The binder, an antibody Fv, covers a largely acidic surface of a gamma-glutamylcyclotransferase family protein, where a helix and several neighbouring loops display glutamates and aspartates among tyrosines, leucines and small polar residues. All structures here are computed, and each outcome reflects a prediction about the interface, not a measured affinity.

Target: MHHVFVYGTLRKEQTNAHYMQSAICIADKAWTYGKLFDTNEGYPAMTYSSEEKVYGEVYEVNDDILSKLDELEEYTGNAETDLYDRITQTVYVADREIEAYVYLAQDKNMLKKVIISGDWLKYQQGK

Starting design: VH: EVQLVESGGGLVQPGGSLRLSCAASGFTRQGGAYSWVRQAPGKGPEWVANIMGGGSFTHYVDSVKGRFTISRDNAKNSLYLQMNSLRAEDTAVYYCARGRRPSSPFAYWGQGTLVTVSS VL: DIQMTQSPSSLSASVGDRVTVTCRASEFVNNNVNWYQQKPGKAPKVLIYAVDNLASGVPSRFSGSGSGTDFTLTISSLQPEDFATYYCQQYFGGKITFGQGTKLEIK

The two are predicted to dock like this:
Amino acid sequence: MHHVFVYGTLRKEQTNAHYMQSAICIADKAWTYGKLFDTNEGYPAMTYSSEEKVYGEVYEVNDDILSKLDELEEYTGNAETDLYDRITQTVYVADREIEAYVYLAQDKNMLKKVIISGDWLKYQQGK
Amino acid sequence: EVQLVESGGGLVQPGGSLRLSCAASGFTRQGGAYSWVRQAPGKGPEWVANIMGGGSFTHYVDSVKGRFTISRDNAKNSLYLQMNSLRAEDTAVYYCARGRRPSSPFAYWGQGTLVTVSS
Amino acid sequence: DIQMTQSPSSLSASVGDRVTVTCRASEFVNNNVNWYQQKPGKAPKVLIYAVDNLASGVPSRFSGSGSGTDFTLTISSLQPEDFATYYCQQYFGGKITFGQGTKLEIK
């Protein structure tokens, strides 16, 4: 079993939420250090930041679900061709910390507009 | 330059089979999802099937489930649609299409290949 | 499945007119709607991503708006090359459906 932090289209009621249908949501309010961008194509991308926060959810997933997520995010482990990189990072849930996988942008051309709130759902509502 | 080129269309009798191919070139990422989209004469486009980057995950519109099989060969940058038990209502121009991302719009389309199912 | 209903099915307008095409989803689709232009004998061409994001190379006279179930494509000043059929398309939840199209004729 793996922990995955999701901040965009995999979140509840978002485009790709059906990928998480059989996963266990262990935190529906979580954050991690990072900077959030709109790609202007209907989904966000995140980069690392030691000062900014990205908000999302944490799920427990099996190997089959993780494999589907890697295909969706076009992660293979080859930085020259991958869309996103999958890393392990500390995620904060209320008063505890969880080590979780996070998908970070590999292609800098994805990074069109900063989402200052760090929250894709809040940003979508204010549009 | 990015290109998608379909082939394999033609005239086939009801109940027959046909295999469509799509050759992709100019894409730097092999992990992208592909779709087949068809358009019957005088009608709007209809999404038929997609296949995700690894080739293991596929989805179909209900009307073709059990009859059509999408597949891909990443080494050859090629996409296929095996169509069995063809019906008159399958008559359409068939496009292969790809977004910039798996959940993106269809940014890239081929020229289409005509499939006619008629006695 | 989610139905996408376009209106009008066809319209005629003059060069310079403001033209509006609407699309209604039968269920909530968030902002997961794209717009395409198709000319006779050609594949569709994407105009707008995710409601309101103009695709590269598309003239600024095209715009999109809406949310949830109701979406609009607007051409602010119609040009002769805008004669085409326009389609909306939703992609919410991994299912993809297109509207039936709006045929735009230039008078």

Numbering is sequential along each chain, not by an antibody scheme. Binder residues carry VH or VL, and those without a prefix belong to the target.

In the starting design, the first baseline, CDR-H2 lies against the helix around Glu71, while VH Arg29 and VH Arg100 form salt bridges with Glu74 and Glu41, respectively. CDR-L1 and CDR-L3 gather around Thr15.

The first mutant, VH Phe57→Arg + VL Asn32→Arg + VL Gly93→Ser, gives a large predicted loss. In the baseline, VH Phe57 rests on Ser67, Lys68 and Glu71, VL Asn32 hydrogen-bonds to Thr15, and the VL Gly93 backbone bonds to Thr15 and His18. The mutant cannot be placed reliably on the target, so its contacts are unknown and no single substitution can be blamed.

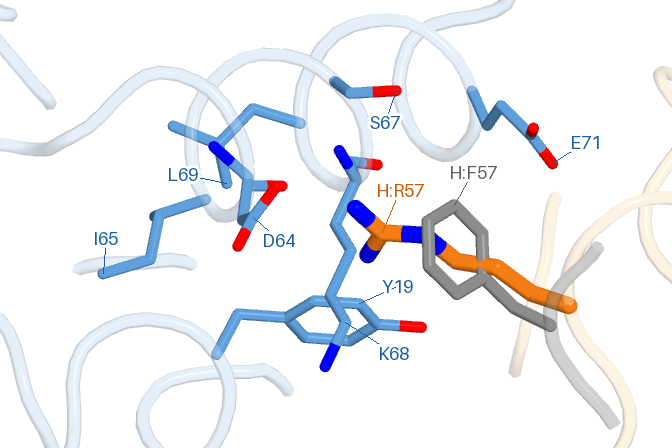
VH Phe57→Arg overlaid on the baseline pose near Ser67, Lys68 and Glu71, with the old side chain gray, the new one orange and target residues blue. Throughout, dashed lines are the polar contacts of just the one model drawn; the description keeps to bonds found in a majority of the models.

VH Phe57→His + VH Ser103→Arg + VL Asn53→Asp is also predicted to be very harmful. It replaces the phenyl ring on the helix, a serine grazing Asn16 and an asparagine lying against Asn40. Again no dependable pose emerges. An aspartate near acidic Glu41 could be unfavourable, but its effect cannot be separated from the others.

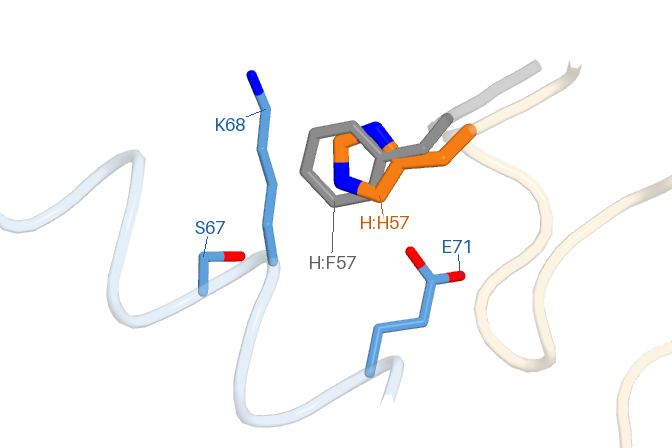
VH Phe57→His beside Ser67, Lys68 and Glu71.

VH Pro102→Lys brings a predicted gain and is carried into the baseline. The proline in CDR-H3 touches Leu72 and Glu74, whereas the lysine reaches along Tyr43, Leu83 and Tyr84 and forms a salt bridge with Glu73. The site probably suits a long hydrocarbon stem ending in a positive charge. Next door, VH Arg101 gains salt bridges to Glu41 and Asp107, although VL Gly93 loses its bond to His18.

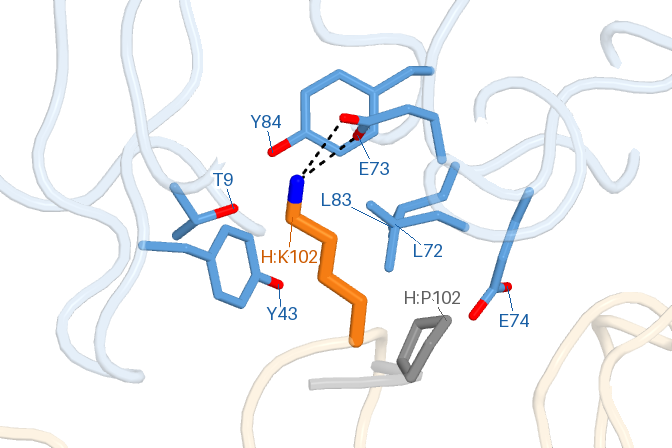
VH Pro102→Lys among Tyr43, Glu73, Leu83 and Tyr84.

For VL Phe92→Tyr, the result is a large predicted loss. The phenylalanine in CDR-L3 lies across Glu13, Gln14 and Thr15. Tyrosine adds only a hydroxyl, yet the modelled complex becomes too uncertain for contacts to explain the result.

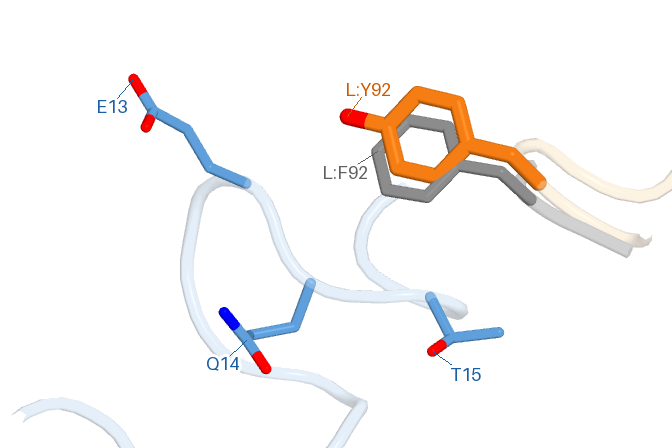
VL Phe92→Tyr overlaid on the baseline pose by Glu13, Gln14 and Thr15.

VL Gly93→Leu is predicted to be helpful and joins the baseline. The main-chain hydrogen bond with Thr15 survives, and the new side chain settles against Ala17, while VL Phe92 gives up its contact with Thr15. The likely benefit is added nonpolar packing at no cost to the backbone pairing.

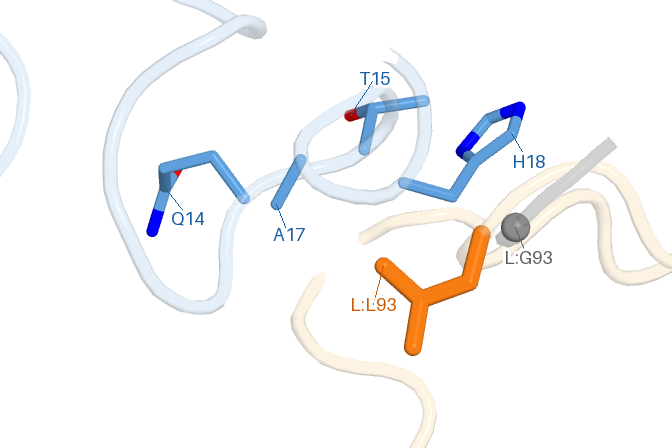
VL Gly93→Leu with Thr15, Ala17 and His18.

A large predicted loss follows VH Arg101→Lys. In the baseline this CDR-H3 arginine pairs with Glu41 and Asp107 and leans on Leu83 and Met110. Lysine touches Tyr43 and Leu83 but makes neither salt bridge. Charge alone seems insufficient: arginine's longer reach and broad guanidinium group may be what lets it span separate carboxylates.

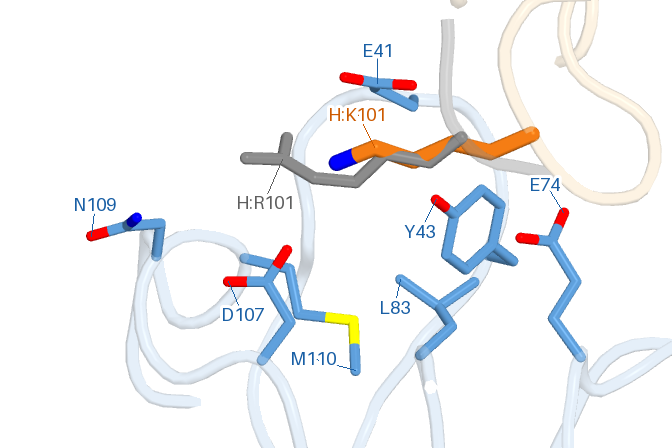
VH Arg101→Lys amid Glu41, Tyr43, Leu83, Asp107 and Met110.

VH Gly55→Val, in CDR-H2, is predicted to be strongly harmful. The glycine only brushes Glu71, and the mutant gains a backbone hydrogen bond to it. Elsewhere, however, VH Arg101 loses Glu41 and Met110. A branched residue may alter the loop and the seating of the Fv, at a cost that outweighs the local bond.

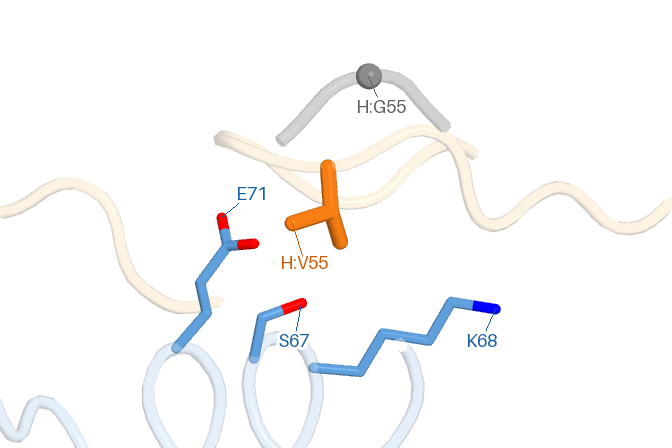
VH Gly55→Val near Ser67, Lys68 and Glu71, with the baseline binder overlaid on the mutant pose.

Combining VH Phe57→Ile + VL Asn31→Ser + VL Gly94→Leu produces a large predicted loss. VH Ile57 keeps Lys68 and Glu71 but not Ser67, VL Ser31 trades a faint contact with Gln124 for one with Lys127, and VL Leu94 fills in against His18. VL Tyr91 and VL Phe92 lose their packing on Thr15 and Glu13, respectively. Isoleucine may cover the helix less well than a flat ring, though any of the substitutions could be responsible.

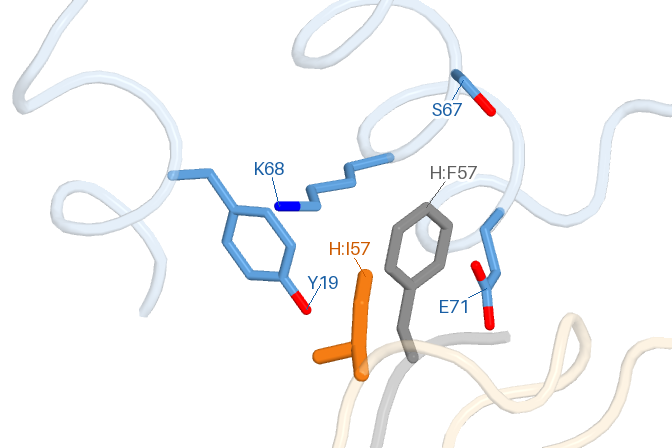
VH Phe57→Ile with Tyr19, Ser67, Lys68 and Glu71.

In CDR-L1, VL Asn30→Thr is predicted to be harmful. A hydrogen bond to Gln14 gives way to packing against Thr15, and VH contacts with Glu41, Glu71 and Met110 thin out. The asparagine amide probably serves this polar loop better than the shorter, branched threonine.

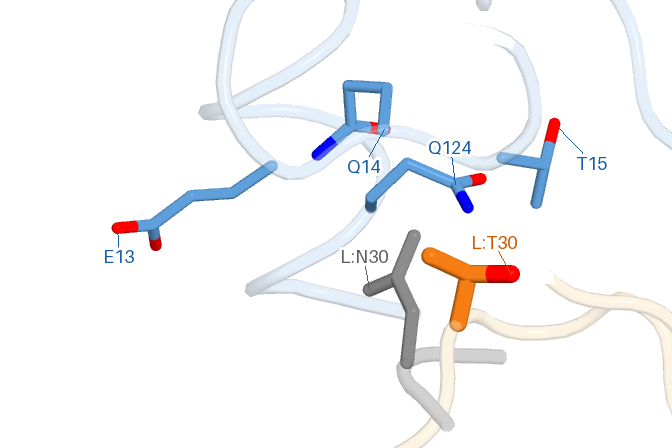
VL Asn30→Thr beside Glu13, Gln14 and Thr15.

VL Tyr91→Phe leads to a large predicted loss. Either ring rests on Thr15, so the local contacts do not explain it. Farther away, VH Arg100 stops packing against Glu41 and VH Arg101 loses Glu41 and Met110, which suggests that the hydroxyl helps to position CDR-H3 indirectly.

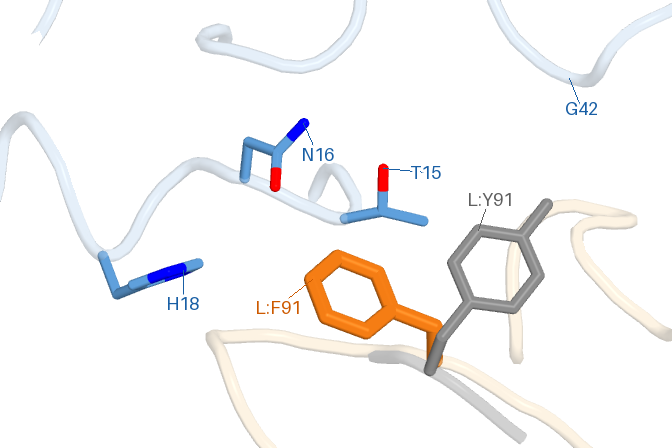
VL Tyr91→Phe near Thr15, Asn16, His18 and Gly42.

With VH Gly32→Ala + VH Gly53→Tyr + VL Asn31→His comes a predicted gain, and all three enter the baseline. VH Tyr53 reaches Thr76, where glycine merely skirts Glu71, and VL His31 turns a glancing contact with Gln124 into real packing. VH Ala32, like the glycine, hardly meets Glu74. VH Arg29 also gains a salt bridge to Asp107, and VH Lys102 a backbone hydrogen bond to Glu74. The new rings plausibly fill spare room, but the credit belongs to the set.

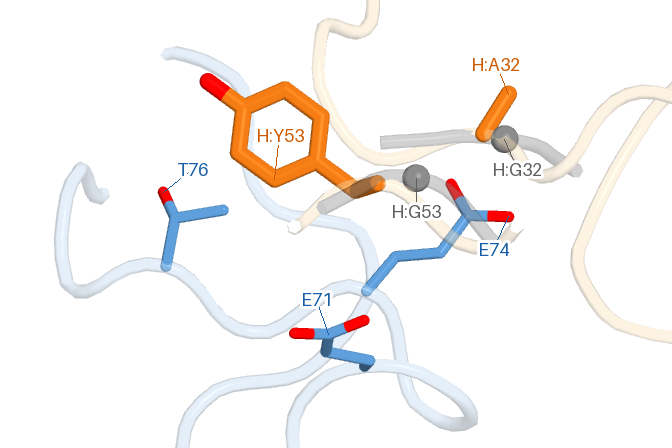
VH Gly53→Tyr + VH Gly32→Ala with Glu71, Glu74 and Thr76.

The mutant VH Gly55→Val + VH Arg101→Leu + VL Asn53→Ile is predicted to be very harmful. VH Leu101 cannot form the arginine's salt bridges and only grazes Leu72. VH Val55 has no stable partner, while VL Ile53 stays on Asn40. The pose shifts, and VH Arg100 picks up Glu74 and Leu83. Losing VH Arg101 is a plausible cause, but VH Gly55→Val is already a large predicted loss by itself.

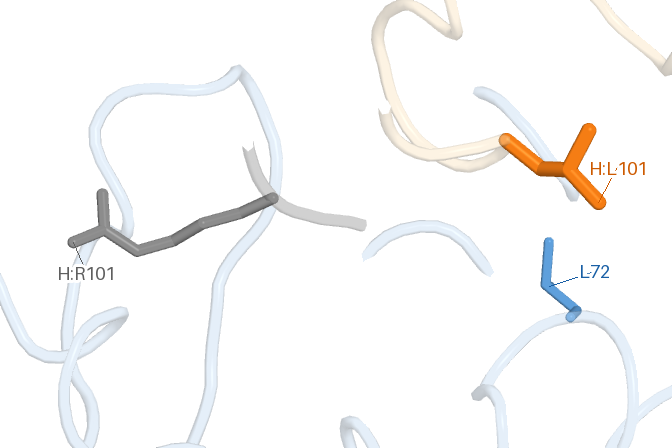
VH Arg101→Leu near Leu72, with the baseline binder overlaid on the mutant pose.

VL Tyr91→Asp gives a large predicted loss. Aspartate scarcely reaches Thr15, on which the ring rests, and VH Arg101 again loses Glu41 and Met110. Taken with the phenylalanine mutant, this suggests that the position needs the whole tyrosine, since neither a bare ring nor a small polar group replaces it.

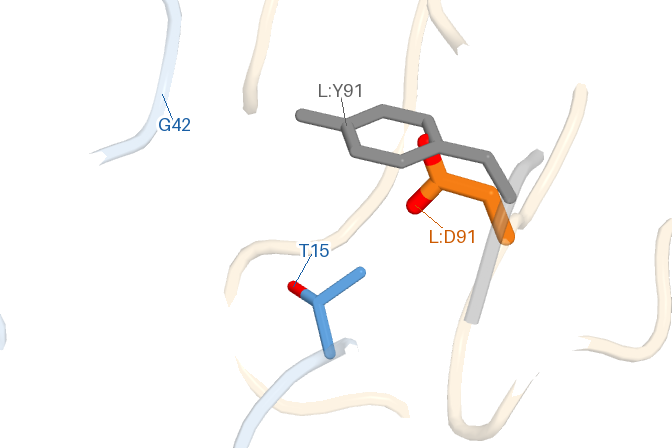
VL Tyr91→Asp beside Thr15 and Gly42.

VH Tyr53→Arg is predicted to be harmless but no improvement, so the baseline keeps tyrosine. Arginine retains Thr76, adds packing and a backbone hydrogen bond with Glu71, and bonds to the main chain of Tyr75. The cost of desolvating and ordering a flexible, charged side chain may cancel these additions.

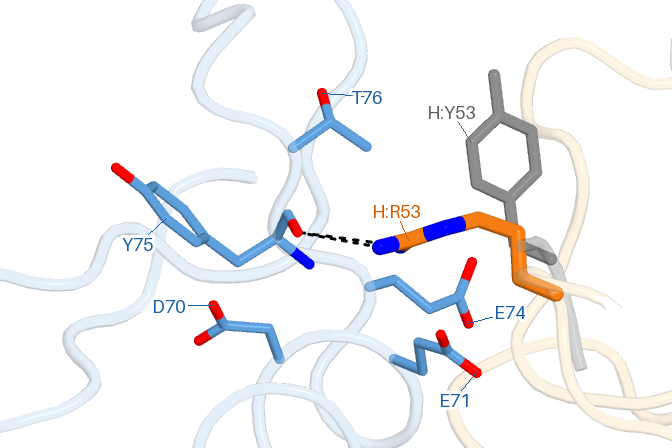
VH Tyr53→Arg with Glu71, Tyr75 and Thr76.

A predicted loss accompanies VH Gly54→Leu. The backbone hydrogen bond to Glu71 remains and leucine adds packing on the same residue, so the contacts offer no explanation. This part of CDR-H2 may favor a backbone shape that glycine adopts more easily.

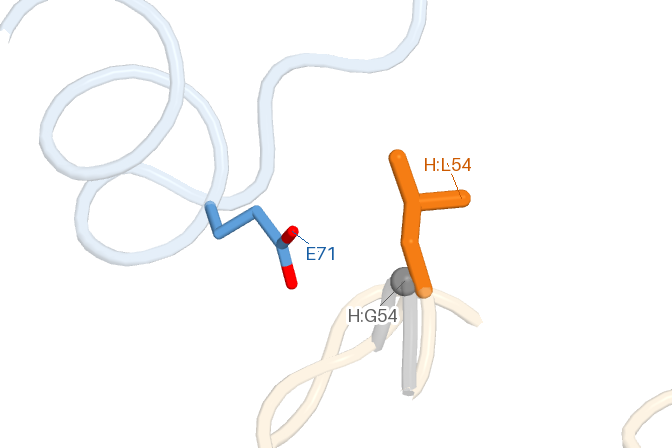
VH Gly54→Leu next to Glu71.

VH Gly31→Ser + VH Arg100→Gly + VL Phe92→Tyr is predicted to be harmful. VH Ser31 turns a marginal contact with Glu74 into a hydrogen bond. VL Tyr92 bonds to the Glu13 backbone and exchanges Gln14 for Thr15, so tyrosine can be accommodated in this model despite its earlier result. VH Gly100 gives up the salt bridge to Glu41, and VH Arg101 loses its own as well. Leaving Glu41 without these partners may outweigh the new bonds, though that substitution is not tested alone.

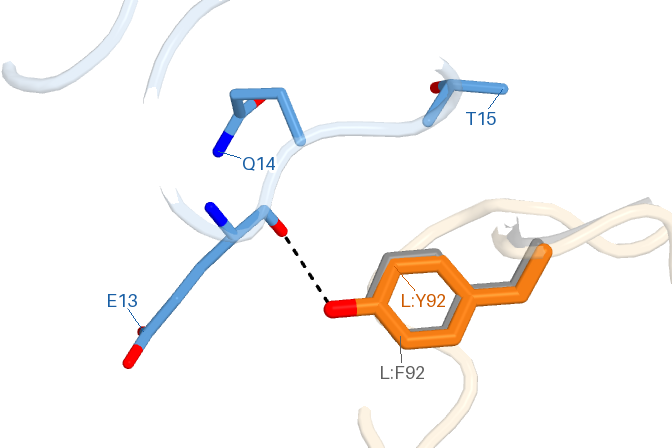
VL Phe92→Tyr alongside Glu13, Gln14 and Thr15.

The best design overall carries VH Gly32→Ala + VH Gly53→Tyr + VH Pro102→Lys + VL Asn31→His + VL Gly93→Leu. It shows a large predicted gain over the start, and its interface is modelled with confidence.

Final design: VH: EVQLVESGGGLVQPGGSLRLSCAASGFTRQGAAYSWVRQAPGKGPEWVANIMYGGSFTHYVDSVKGRFTISRDNAKNSLYLQMNSLRAEDTAVYYCARGRRKSSPFAYWGQGTLVTVSS VL: DIQMTQSPSSLSASVGDRVTVTCRASEFVNHNVNWYQQKPGKAPKVLIYAVDNLASGVPSRFSGSGSGTDFTLTISSLQPEDFATYYCQQYFLGKITFGQGTKLEIK

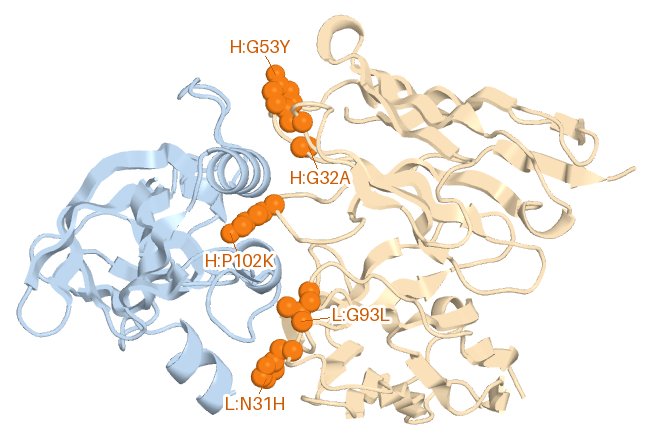
The whole final complex, with the target pale blue, the binder pale orange and side chains that differ from the start as orange spheres.

Against this target, the predictions favor long, positively charged side chains matched to particular carboxylates. VH Arg101 spans Glu41 and Asp107, VH Arg100 also holds Glu41, VH Arg29 pairs with Glu74 and Asp107, and VH Lys102 runs past Tyr43, Leu83 and Tyr84 to Glu73. The link between VH Arg101 and Glu41 is worth checking after any substitution, because it disappears in many predicted losses, even when the change lies in another loop.

Along the stretch from Glu13 to His18, the favored pattern is hydrogen-bonding amides at VL Asn30 and VL Asn32, rings at VL Tyr91 and VL Phe92, and a nonpolar VL Leu93 that preserves the backbone bond to Thr15. On the helix, VH Phe57 is best kept, although it is only ever changed alongside other residues, while VH position 53 accepts tyrosine or arginine. The predictions argue against bulk at VH Gly54 or VH Gly55, against removing the CDR-H3 arginines, and against assuming that lysine can stand in for arginine, or phenylalanine and tyrosine for each other.